The target is a type II toxin-antitoxin system HicB family antitoxin from a Poribacteria bacterium.

Target sequence: MVAMGYKDYIAHIFYSEEDGCFVGDLVGIRDIVCFHADSLEEIRTVFEETVNDYVLMCEELGRPAQKPVLENQAVAAG

Starting nanobody, numbered sequentially along the chain: DVQLQASGGGSVQAGGSLRLSCVASQNVSRFNSVGWYRQVPGSQRERVALILLITPRYAGSVEGRFTISRDNAKNSIYLQMNNLKPEDSAVYYCRAFRRDFYWGQGTQVTVSS

Predicted starting complex, target first:
């Protein structure tokens, strides 16, 4: 399992033997936003494009894009 | 419980066009990803075209010739295939993704030189 970040979003990426590809999920939001790629070389590009598309899709639907909810205490922020 | 029905395959001369259709039993706007794949006997299934959420992506071999689209009003996913070549001959499958992958049945495309 690999984690990546882009524009405040974090994705967890794993290899799916069942589907023969890498699968990623945006974490910390209620919306289900996932993506897939055939190689680790491609997965970074796909992740970034997915985040950009998610934000654009929310704008087009007239809904705010959800931001990740981190289980942080105020101490971690300060 | 998600069903995809692919159609529009057939035989065509090189340089011709075909439009594949894939009708979903659920609203297609609910899928995070929709796409088209193809397979020749003895080879692995390969990605042809994909819409992740909004942005279409294509295999290099079909870019500029094929166009994927989604029509939410008709619960349909399309692949417009122009300037077809014999190497495009394959069984074509539509696929949708939301938590799980869902595959349509194949539709045969045969391109004669």

Every structure and binding effect here is a model's prediction, plausible but unmeasured.

## Step 1: L53->M, I54->Y, F97->I

We edit the binder's best design so far, our template. Its L53 touches target D53 and Y54; I54 touches target D53, L56 and M57; F97 touches target V23, C34 and H36. The variant's predicted affinity trails the template's. No reliable pose emerges, so we cannot assign blame.

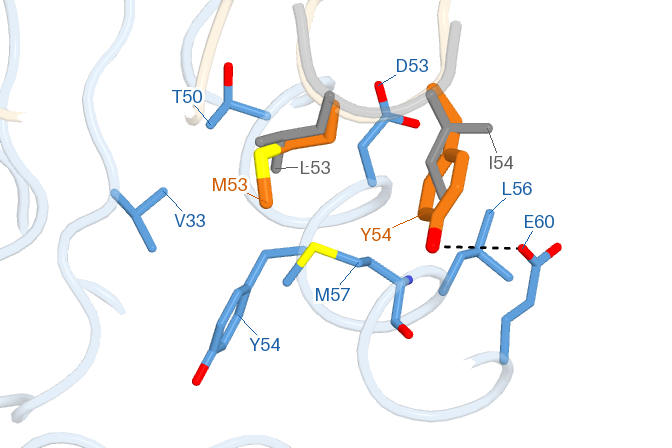
I54->Y and L53->M near target D53, Y54 and M57, with old side chains gray, new ones orange and target residues blue. Each close-up shows one of several predicted models, with close polar atoms joined by dashes; the text goes by what most predictions agree on, which may be fewer bonds.

## Step 2: N32->R, L52->G, R57->T

In CDR1, N32 hydrogen-bonds to the backbone of target I32. In CDR2, L52 touches target V46, and R57 salt-bridges target E49. With these edits, predicted binding goes down. The pose is uncertain, though losing that bridge may contribute.

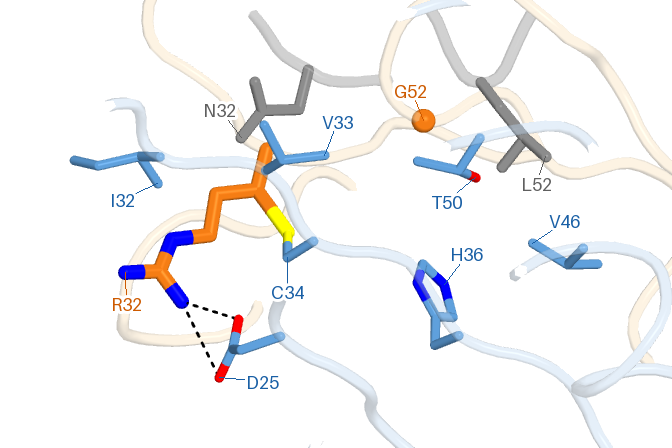
N32->R and L52->G near target I32, C34 and V46.

## Step 3: N32->S, I54->K, F97->L

N32 lies against target C34, I54 against the helix carrying target D53, and F97 against the target's strands. For predicted binding, this trio is detrimental. The model cannot place it confidently, leaving the cause open.

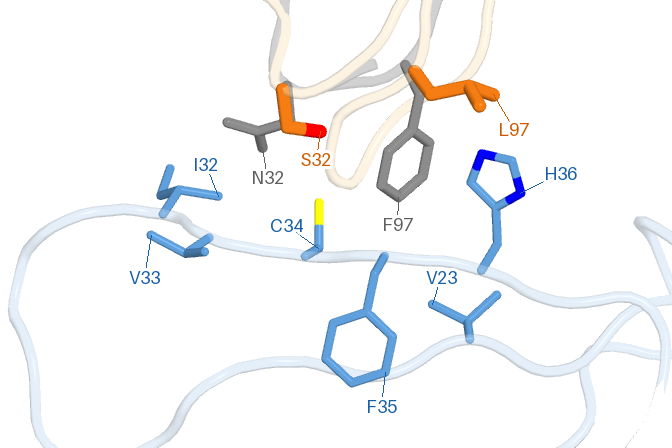
F97->L and N32->S, overlaid on the template's pose, near target V23, C34 and H36.

## Step 4: L53->F, I54->R

Both old CDR2 residues rest on the helix around target D53. Versus the template, the pair is predicted to bind about equally well. F53 adds target M57, while R54 trades target L56, M57 and a backbone hydrogen bond for a salt bridge to E60. Gains and losses may cancel, and the template stays.

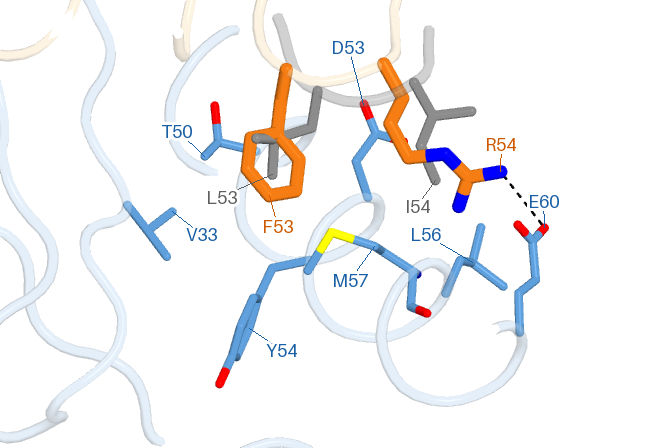
L53->F and I54->R near target D53, M57 and E60.

## Step 5: L50->A

The binder's L50 leans on target H36. According to the prediction, the variant binds much like the template. Alanine makes no lasting contact, suggesting this one is dispensable, though small gains elsewhere may compensate.

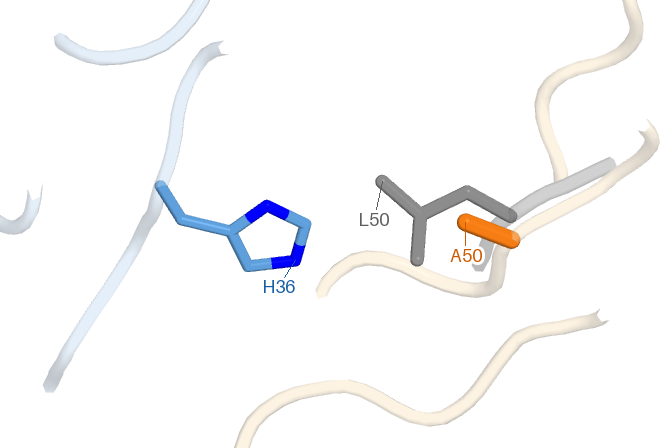
L50->A beside target H36.

## Step 6: L52->F, I54->P, F101->L

L52 touches target V46, and I54 bonds through its backbone to target D53. In CDR3, F101 covers target D19, C21 and H36. Predicted binding falls below the template's, with no dependable pose. Proline lacks a backbone NH to donate, which makes it one suspect.

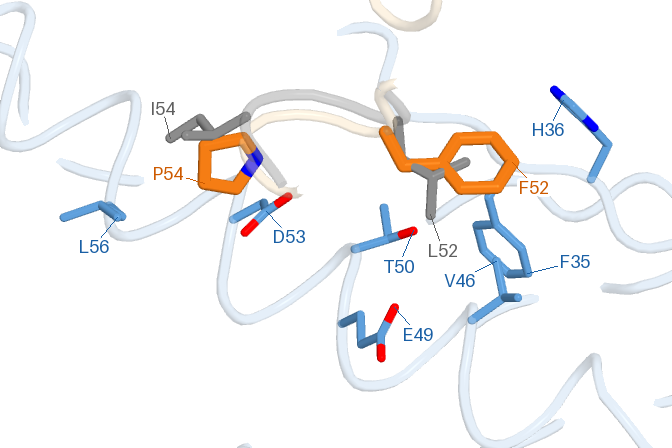
L52->F and I54->P, overlaid on the template's pose, near target V46 and D53.

## Step 7: L52->F

Now the leucine touching target V46 changes alone. The predicted affinity roughly equals the template's. The ring also reaches target F35 and H36, so there appears to be room here, but little reward for filling it.

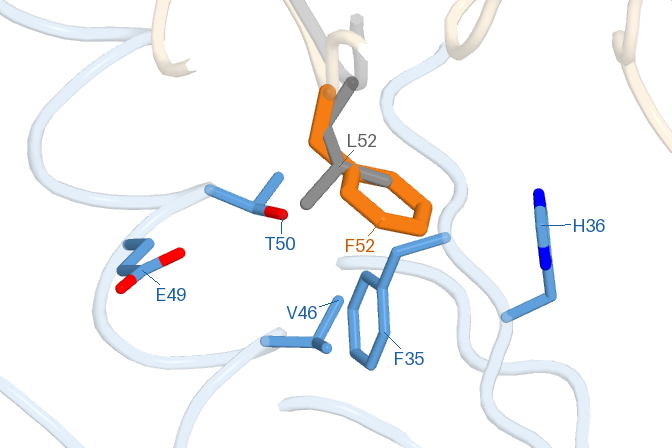
L52->F near target F35, H36 and V46.

## Step 8: N32->S

N32 touches target C34 and hydrogen-bonds to the backbone of target I32. With serine, predicted binding is flat. The bond moves to the backbone of target C34, apparently an even exchange. We still hold the starting design.

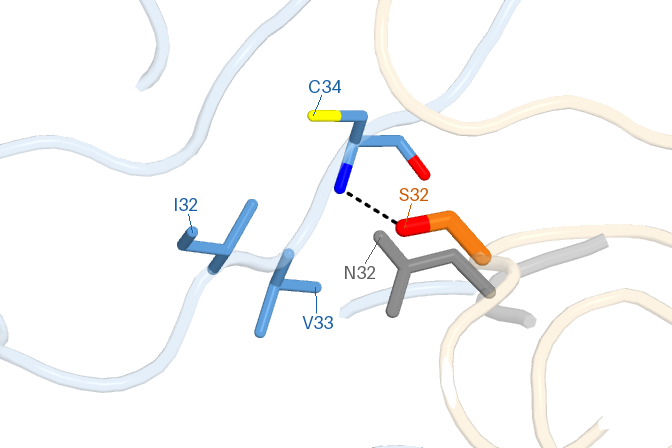
N32->S beside target I32 and C34.

## Step 9: L52->E, L53->I, R98->Y

L52 touches target V46, L53 touches target D53 and Y54, and CDR3's R98 has no steady partner. For predicted binding the combination is beneficial, and it becomes the template. E52 keeps target V46, I53 adds M57, and Y98 meets I32. The binder's R30 also reaches target M57 and L61. Broader nonpolar packing may explain the gain, but no edit is isolated.

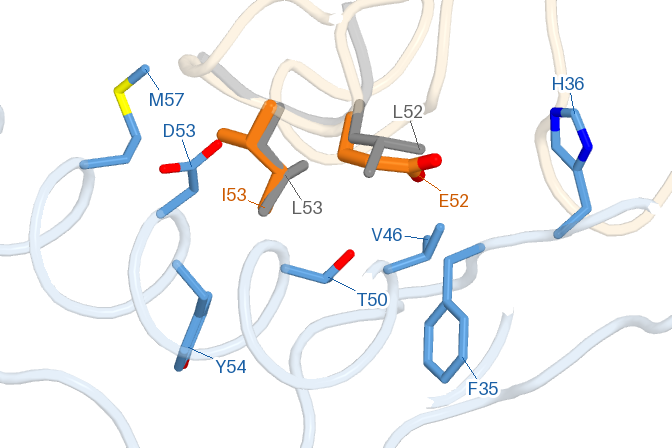
L53->I and L52->E near target V46, Y54 and M57.

## Step 10: R30->G, I54->L, F97->L

R30 lies on target M57 and L61, I54 on target D53, L56 and M57, and F97 across target V23, C34, F35 and H36. Versus the template, we predict weaker binding. L54 preserves its contacts, but G30 only grazes target M57 and L97 loses V23. Either loss could matter.

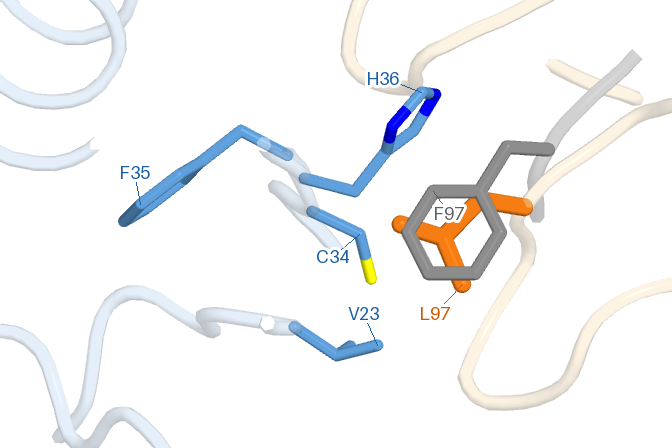
F97->L near target V23, C34, F35 and H36.

## Step 11: R30->S

Here only the arginine on target M57 and L61 changes. According to the prediction, the variant binds better, so we carry it forward. Serine keeps target M57, and the binder's F31 takes over target L61. Perhaps the shorter neighbor lets that ring settle onto a nonpolar surface.

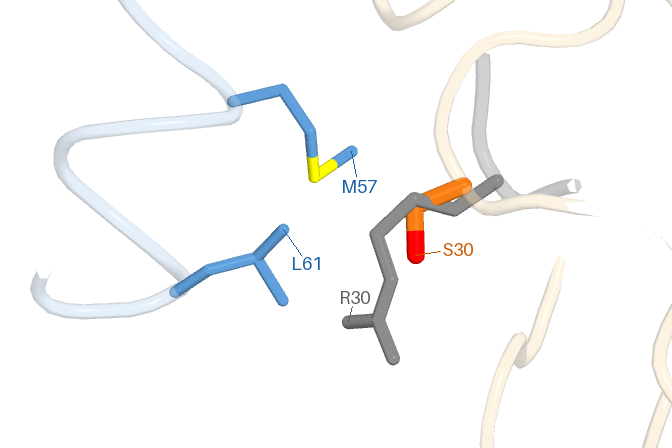
R30->S beside target M57 and L61.

## Step 12: F31->Y, Y98->F

CDR1's F31 nestles among target D31, V33, Y54, M57, C58 and L61, while Y98 touches target I32. Predicted binding trails the template's. F98 keeps its partner, but Y31 loses target L61. A hydroxyl may suit this largely nonpolar pocket poorly, though both edits changed together.

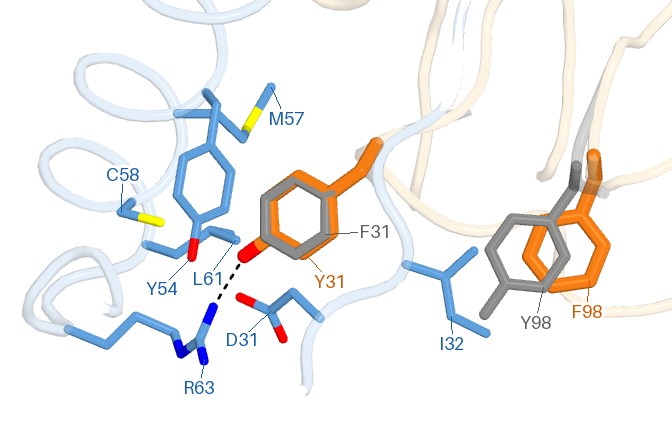
F31->Y and Y98->F near target I32, Y54 and L61.

## Step 13: S30->L, I53->L

Both old residues touch target M57, and I53 also touches target D53 and Y54. The predicted affinity falls far short of the template's. Without a trustworthy pose, contacts cannot tell us why.

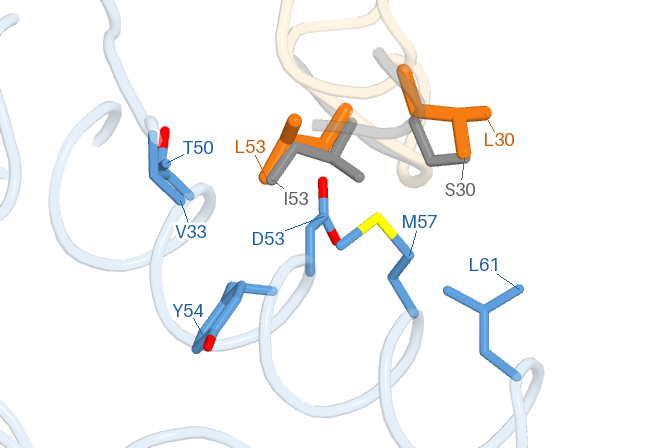
I53->L and S30->L near target Y54, M57 and L61.

## Step 14: V28->T, I53->L, F97->L

V28 has no steady contact, I53 sits on the helix at target M57, and F97 spans the target's strands. With these edits, predicted binding goes down. T28 stays unengaged, L53 swaps target M57 for T50, and L97 loses target V23 and H36. The binder's F31 also slips off target C58 and L61. Both patches seem loosened.

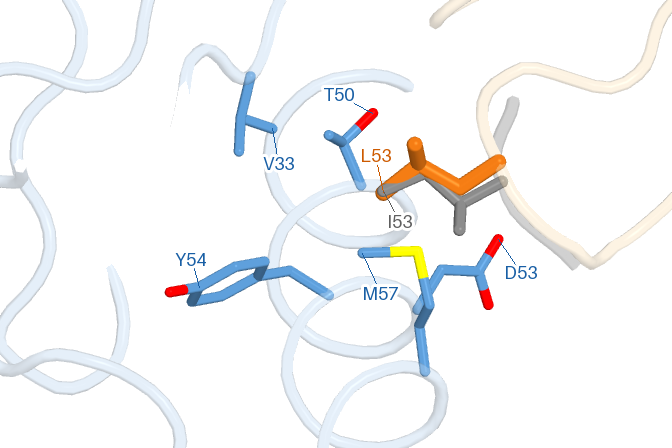
I53->L near target T50, Y54 and M57.

## Step 15: I53->F, I54->M, Y98->F

The isoleucines share target D53 and M57, and Y98 rests on target I32. For predicted binding, this set is severely detrimental. No convincing pose forms, so the edits' roles remain unresolved.

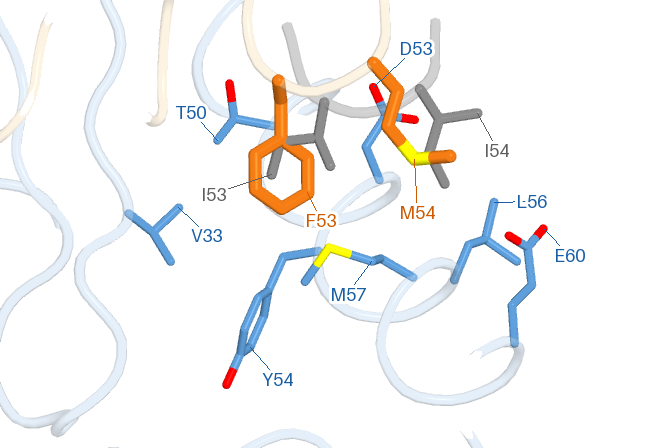
I53->F and I54->M near target D53, L56 and M57.

## Step 16: R57->F

R57 now salt-bridges both target E42 and E49. Versus the template, the variant is predicted to bind far worse. Phenylalanine merely brushes target E49. An uncharged ring cannot pair with these carboxylates, which likely explains the drop.

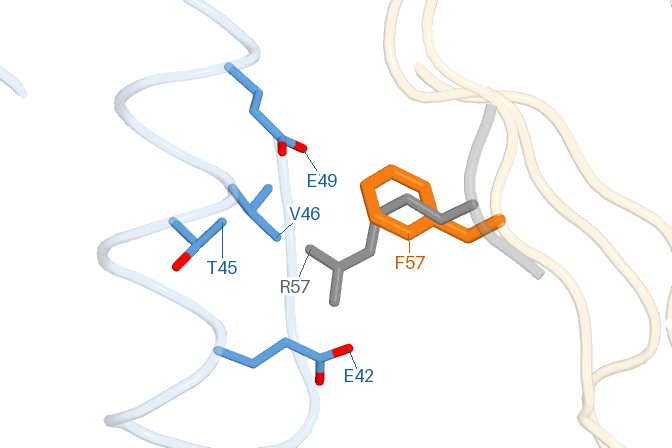
R57->F near target E42 and E49.

## Step 17: F31->P

F31 fills the pocket between target V33 and the helix bearing Y54 and L61. According to the prediction, the variant binds much more weakly. Its pose is unsettled, but proline presumably empties the pocket and may distort CDR1.

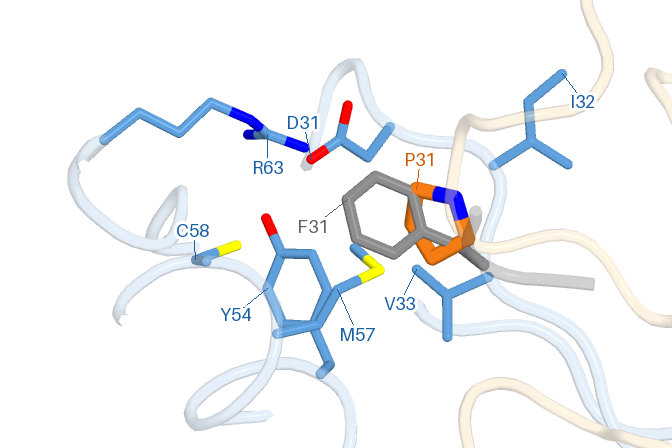
F31->P near target V33, Y54 and C58.

## Step 18: S33->N, P56->K

In CDR1, S33 grazes target H36, and in CDR2, P56 has no steady partner. Predicted binding surpasses the template's, and we keep both edits. N33 lightly touches target C34, F35 and H36, and K56 stays unengaged. The binder's T55 and E52 gain target E49, though E52 also nears the like-charged target D53. Lysine may complement this acidic surface, but the contacts offer no clear explanation.

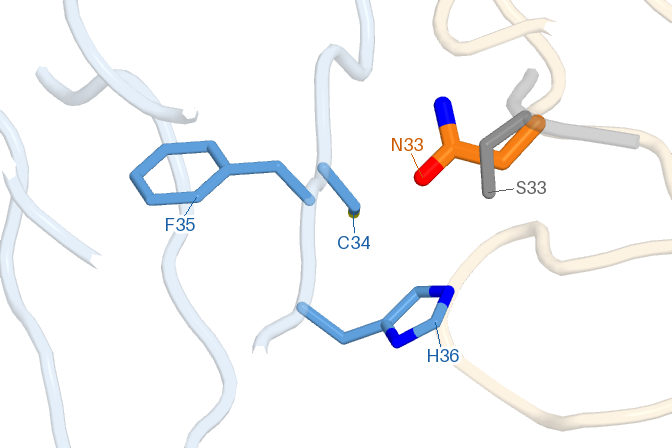
S33->N beside target C34, F35 and H36.

## Step 19: I54->H

I54 lies on target D53, L56 and M57, with its backbone bonded to D53. The predicted affinity is far below the template's. Histidine keeps the bond but loses target M57, and the binder's F31 loses target C58 and L61. It probably disturbs the packing without the compensating salt bridge that arginine made in step 4.

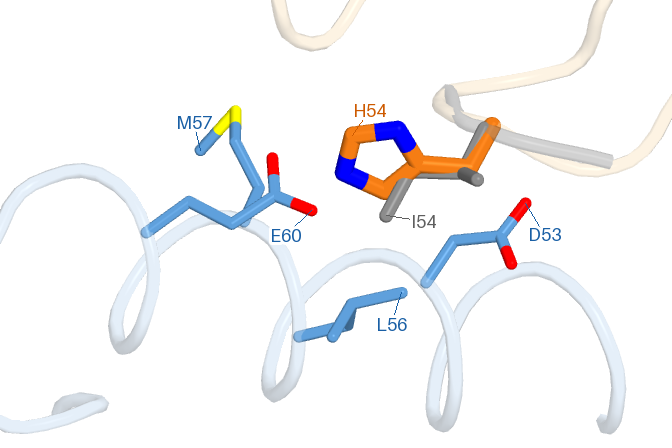
I54->H near target D53, L56 and M57.

## What the target wants

The best design comes from step 18 and carries R30->S, S33->N, L52->E, L53->I, P56->K and R98->Y. It has a confidently modelled interface and far better predicted binding than the start.

Final sequence: DVQLQASGGGSVQAGGSLRLSCVASQNVSSFNNVGWYRQVPGSQRERVALIEIITKRYAGSVEGRFTISRDNAKNSIYLQMNNLKPEDSAVYYCRAFYRDFYWGQGTQVTVSS

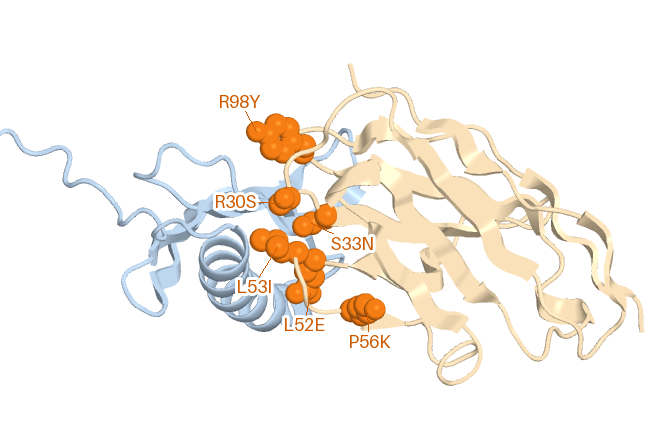
The final complex, target pale blue and binder pale orange, with side chains that differ from the start as orange spheres.

The predictions favor nonpolar packing around target M57: phenylalanine at binder position 31, a small serine at 30, and isoleucines at 53 and 54. The backbone at 54 and the binder's T55 hydrogen-bond to target D53. The acidic target E42 and E49 call for positive charge, supplied by the binder's R57, with framework R47 also reaching E42.

On the target's strands and nearby loops, the predictions favor CDR3 aromatics at 97, 98 and 101, with the binder's R95 bonding to target H36, although these were never tested singly. Binder positions 32, 50 and 52 appear more tolerant.

The clearest things to avoid, as modelled, are proline at 31, histidine at 54 and an uncharged ring at 57. Every variant replacing F97 also loses predicted binding, though always alongside other edits.